Nanobody mutations at the surface of ribonuclease VapC

A leucine on a helix of the target, archaeal ribonuclease VapC, gathers three side chains of the starting nanobody around it. All structures and outcomes here come from computer prediction, not measurement, and real binding may differ.

Target sequence: MIIIDTDILIEIFDKKSEKGAEALKRVLESGEDISITAINLHEILYGLQKYAKPVMEVLRLPVLSYTKRDASLSAKIELEAESRGLPIRRTDAMIASIAINNGASLYTLDIKHFKPLEALGLKLFP

Starting nanobody: EVQLVESGGGVVQPGGSLRLSCAASGFLVSESYMYWYRQAAGIERELIASIFSEEEINYVDSVKGRFTISRDNSENTMYLQMNSLRAEDTGLYYCTAIVWEILPRTFMVGEYWGQGTLVTVSS

Numbering runs sequentially along each chain, without an antibody scheme. The leucine is target Leu24, met by binder Tyr33 in CDR1 and Ile98 and Trp100 in CDR3. Binder Glu31 forms a salt bridge with target Arg60, and the backbone of binder Phe107 pairs with that of target Ile34.

1. Problem: Binder Met108, in CDR3, only grazes target Asp33. Is M108R an upgrade? Solution: Yes, a predicted upgrade, and it becomes the working design. Arg108 also just grazes Asp33, but binder Thr106 gains a hydrogen bond to the backbone of target Ile34. A positive charge near the aspartate may help settle the loop.

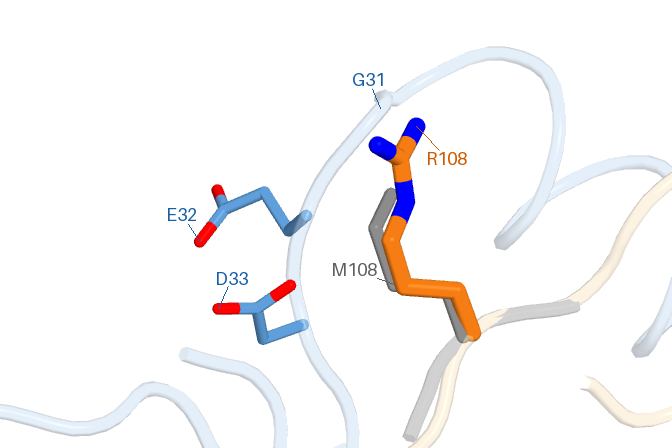
M108R beside target Gly31, Glu32 and Asp33, with the old side chain gray, the new one orange and target residues blue. Here and below, any dashes link polar atoms that lie close in one sampled model; the text counts only contacts that most of the models share.

2. Problem: Binder Phe52, in CDR2, lies against target Lys16, Ser17, Glu18 and Ala21. Would the nanobody bind better or worse after F52A? Solution: Far worse, by prediction, so Phe52 stays. No reliable binding arrangement emerges. A methyl group probably cannot cover the surface that the ring spans.

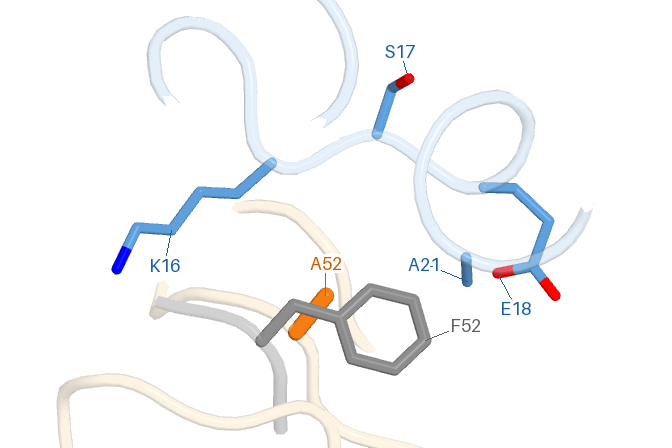
F52A with target Lys16, Ser17, Glu18 and Ala21.

3. Problem: Binder Glu56, in CDR2, brushes target Lys15, Lys16 and Ser17. Might E56D make this a weaker binder? Solution: Yes, a much weaker one is predicted, and the candidate is dropped. Its placement is too uncertain to show contacts. Perhaps the shorter side chain holds its negative charge awkwardly near the target loop's backbone oxygens.

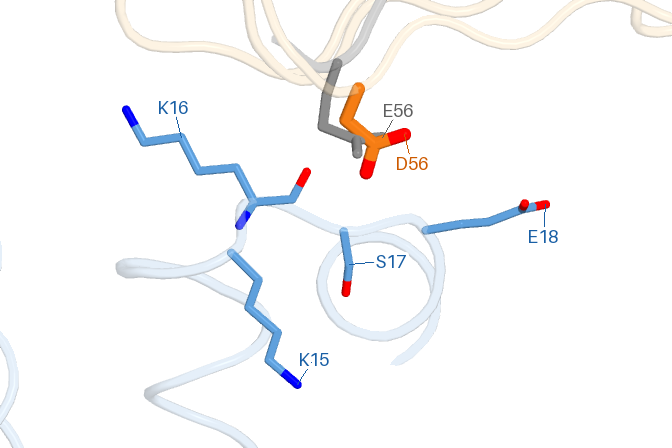
E56D near target Lys15, Lys16, Ser17 and Glu18.

4. Problem: Binder Arg108 makes marginal contact with target Asp33. Does R108N damage binding? Solution: It does; predicted binding suffers greatly, and Arg108 is kept. The nanobody cannot be placed with confidence. Asparagine lacks both the reach and the charge of arginine, which may matter beside an acidic residue.

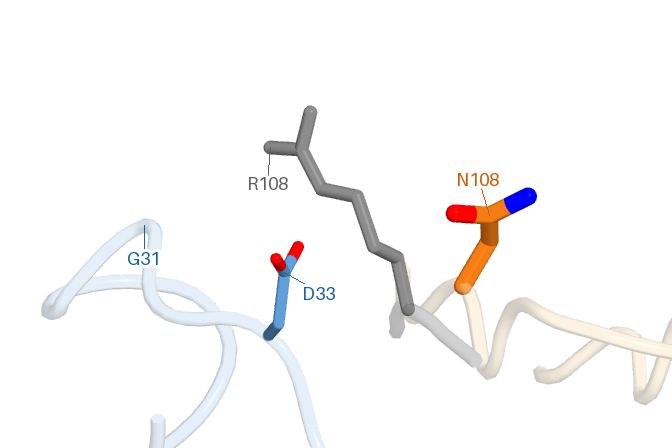
R108N with target Gly31 and Asp33.

5. Problem: R108L puts a hydrophobic side chain in place of the same arginine, at the edge of target Asp33. Is it an upgrade? Solution: No, a predicted downgrade, and it is set aside. Leu108 has no consistent target contact. Binder Thr106 loses its contacts with target Asp33 and Ile34, and binder Glu31 its salt bridge to target Arg60, although binder Ile102 gains target Leu61. The arginine seems to help position its neighbours.

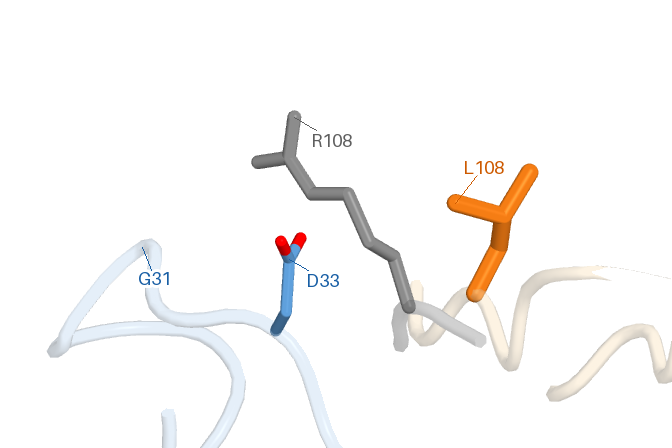
R108L beside target Gly31 and Asp33.

6. Problem: Binder Ser53, in CDR2, rests on target Lys16, and binder Ile102, in CDR3, on target Arg60. Would binding be better or worse after S53G/I102F? Solution: Much worse, as modelled, and neither mutation is kept. There is no dependable complex to inspect. Glycine may loosen CDR2, or phenylalanine may crowd the target, but their effects cannot be separated.

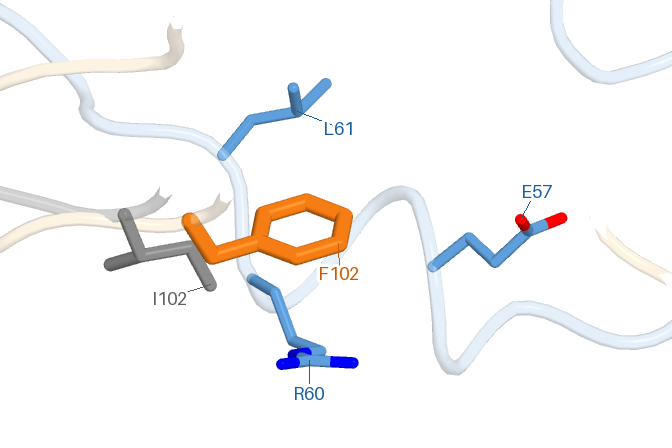
I102F with target Glu57, Arg60 and Leu61.

7. Problem: Binder Val109, in CDR3, nestles among target Leu24, Leu28 and Ile34. Could V109Y weaken the binder? Solution: Yes, it is expected to be far weaker, so Val109 remains. The prediction settles on no trustworthy arrangement. A hydrophobic recess that fits valine probably has no room for a large ring with a polar tip.

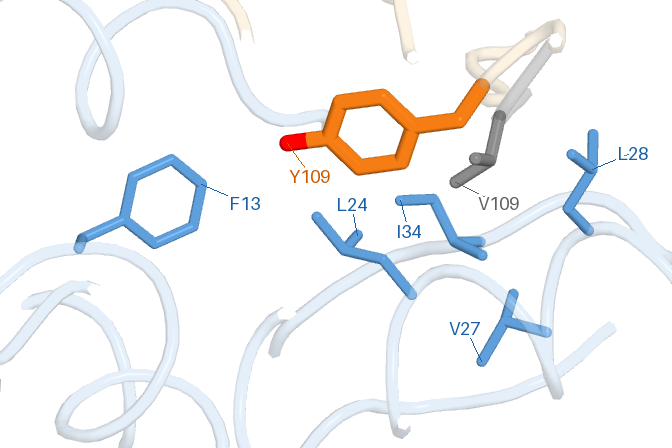
V109Y among target Phe13, Leu24, Val27, Leu28 and Ile34.

8. Problem: Binder Thr106, in CDR3, touches target Asp33 and hydrogen-bonds to the backbone of target Ile34. Does T106S harm binding? Solution: It doesn't; predicted binding improves greatly, and T106S joins the working design. Ser106 stays against Asp33 and now hydrogen-bonds to it instead. Binder Tyr33 gains packing against target Ile12, and binder Ile102 shifts from target Arg60 to Pro62. Removing threonine's methyl group may let the loop seat more comfortably.

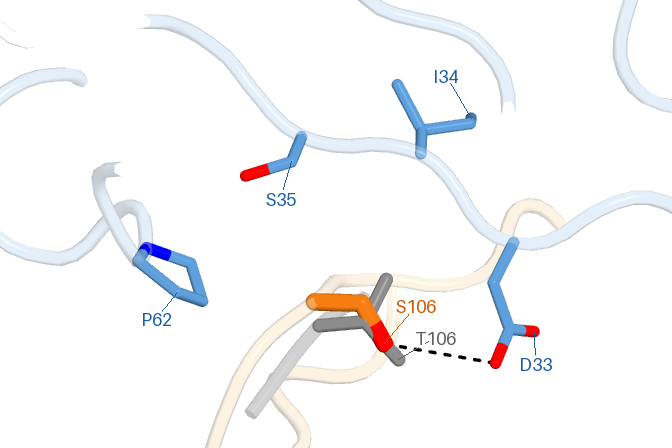
T106S with target Asp33, Ile34, Ser35 and Pro62.

9. Problem: Binder Asn58, in CDR2, hydrogen-bonds to target Glu18. Is N58S an upgrade? Solution: No, more of a sidegrade in the prediction, and Asn58 stays. Serine makes no lasting target contact. The lost bond seems to be worth little, perhaps because water can satisfy the glutamate just as well.

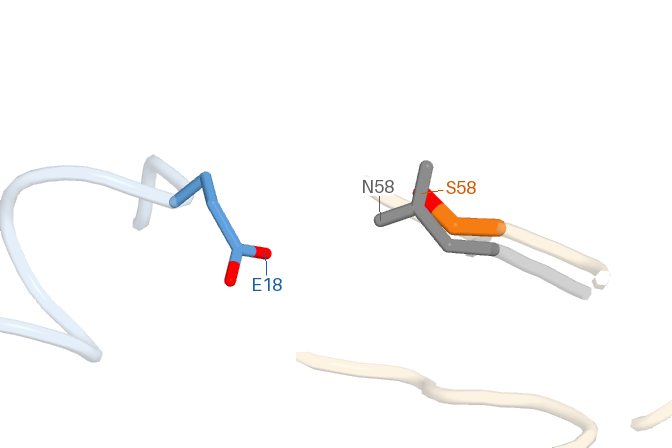
N58S near target Glu18.

10. Problem: Binder Glu111, in CDR3, leans on target Leu28. Would the nanobody bind better or worse after E111L? Solution: Worse, by prediction, so the working design is unchanged. Leu111 still meets Leu28, while binder Tyr35 loses contact with target Lys25. Leucine gains no new partner, and the glutamate's charge may better suit a helix carrying that lysine.

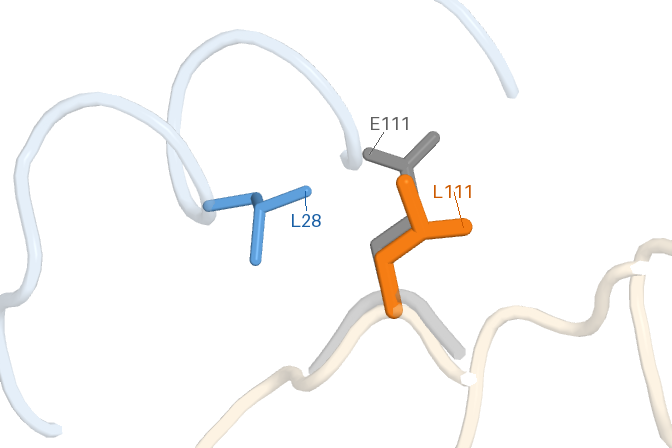
E111L beside target Leu28.

11. Problem: Binder Glu56 skims target Lys15 through Glu18, and binder Trp100 sits on target Phe13 and Leu24. Might E56N/W100I make a weaker binder? Solution: Not weaker; it is predicted to be stronger, and both mutations are carried forward. Asn56 hydrogen-bonds to the backbone of target Lys16, and Ile100 keeps both hydrophobic partners. Binder Phe107 adds target Ile36, and binder Val109 trades target Ile34 for Val27. Binder Tyr35 loses target Lys25, and binder Arg108 loses a salt bridge it had acquired with target Asp33. A neutral hydrogen-bond donor or a more compact hydrophobe could each help, but neither is tested alone.

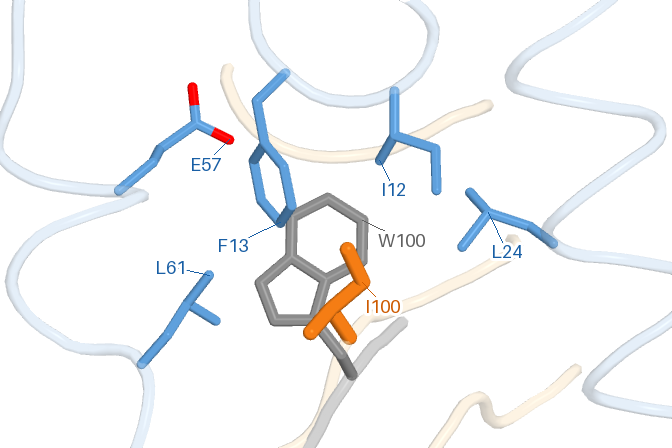
W100I with target Ile12, Phe13, Leu24, Glu57 and Leu61.

12. Problem: Besides its backbone bond, binder Phe107 lies across target Ile34, Ser35, Ile36, Leu61 and Pro62. Does F107K damage binding? Solution: It does; computed binding suffers, and Phe107 is retained. Lysine keeps the backbone bond but packs only against Pro62. Binder Ile102 loses target Leu61 and binder Ser106 loses target Asp33, although binder Arg108 regains its salt bridge. A slender, charged side chain probably fills this largely nonpolar patch poorly.

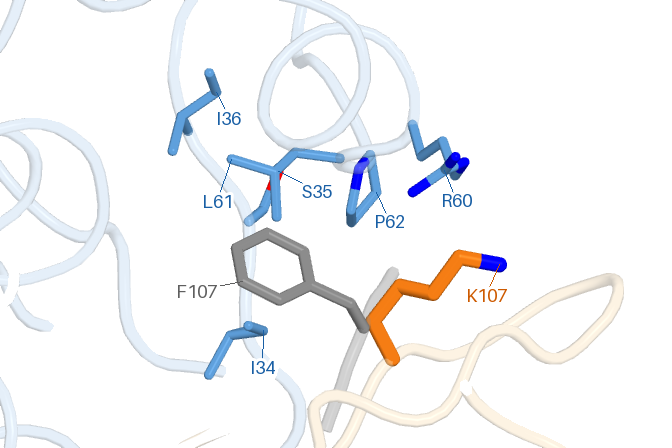
F107K among target Ile34, Ser35, Ile36, Arg60, Leu61 and Pro62.

13. Problem: Binder Leu103, in CDR3, scarcely reaches target Asp33 and Pro62. Is L103R an upgrade? Solution: No, a predicted sidegrade, and it is not adopted. Arg103 only brushes Pro62. Binder Arg108 gains a salt bridge to target Asp33 and a hydrogen bond to the backbone of target Gly31, while binder Ser106 loses its hydrogen bond to Asp33. These changes may cancel out.

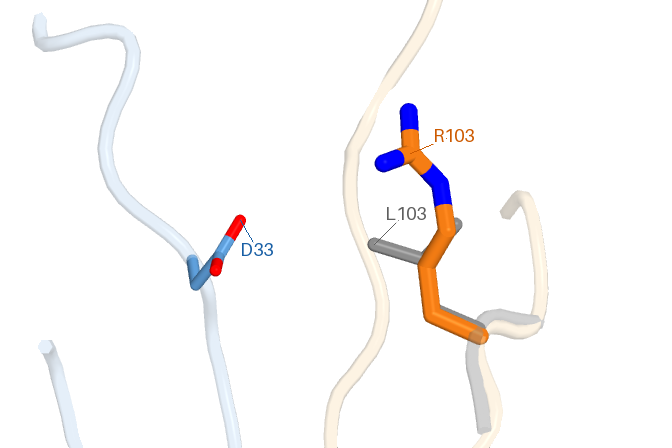
L103R near target Asp33.

14. Problem: Binder Ile102 now rests against target Leu61 and Pro62. Would binding be better or worse after I102L? Solution: Neither; it is expected to be similar, and Ile102 stays. Leucine meets target Arg60 and Leu61, while binder Ser106 loses its packing against target Asp33. The two equally sized hydrophobes appear interchangeable here.

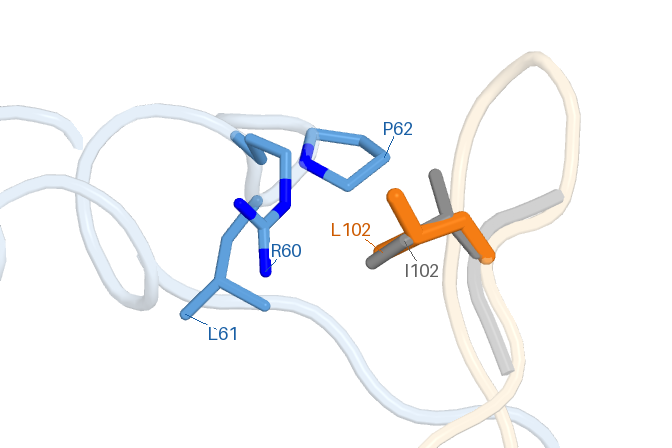
I102L with target Arg60, Leu61 and Pro62.

15. Problem: Binder Arg108 lightly touches target Asp33 and Ile34. Could R108W make the binder weaker? Solution: Yes, a weaker binder is predicted, and arginine is kept. Tryptophan makes the same faint contacts, so these do not explain the result. Losing the positive charge near Asp33 is a possible cause.

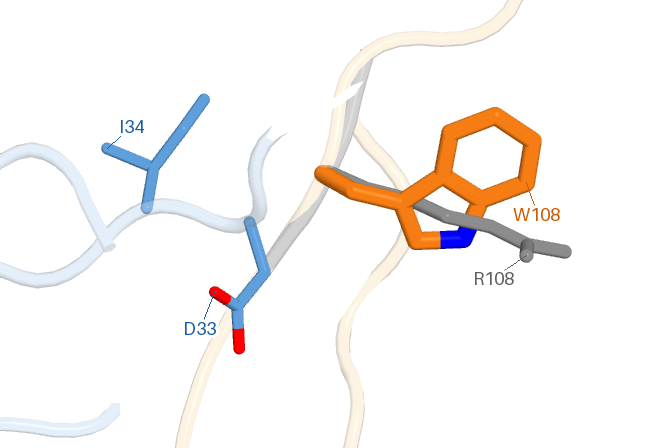
R108W beside target Asp33 and Ile34.

The best design overall is candidate 11, which carries E56N/W100I/T106S/M108R. It is predicted to bind far better than the start, and its interface is modelled with confidence.

Final sequence: EVQLVESGGGVVQPGGSLRLSCAASGFLVSESYMYWYRQAAGIERELIASIFSEENINYVDSVKGRFTISRDNSENTMYLQMNSLRAEDTGLYYCTAIVIEILPRSFRVGEYWGQGTLVTVSS

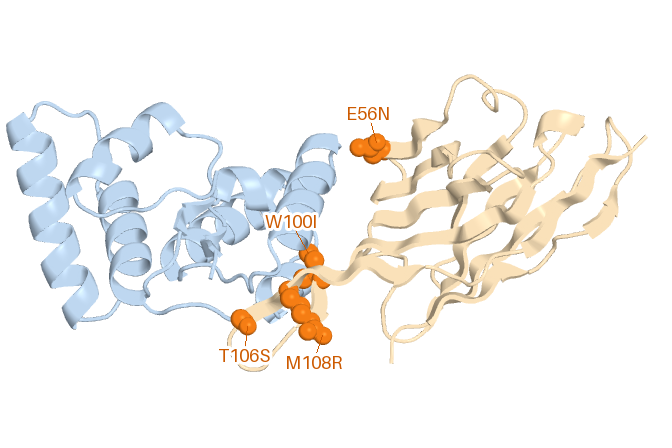
The whole final complex, with the target pale blue, the binder pale orange and side chains that differ from the start as orange spheres.

The predictions favor compact hydrophobic side chains against the target's Phe13, Leu24, Val27 and Leu28, supplied by binder Ile98, Ile100 and Val109. They favor aromatic rings at binder position 52, over target Lys16 to Ala21, and at 107, against target Ile34, Ile36, Leu61 and Pro62. Either isoleucine or leucine serves at binder position 102. Binder Tyr33 and Glu31 also contribute contacts, though neither is varied.

Among the binder's polar positions, the predictions favor serine at 106 and arginine at 108 near target Asp33, and glutamate over leucine at 111. Asparagine at 56 is supported only together with Ile100, and the hydrogen bond from 58 appears dispensable. The changes to avoid are removing either phenylalanine ring, placing a bulky tyrosine at 109 or aspartate at 56, combining Gly53 with Phe102, and exchanging Arg108 for an uncharged residue.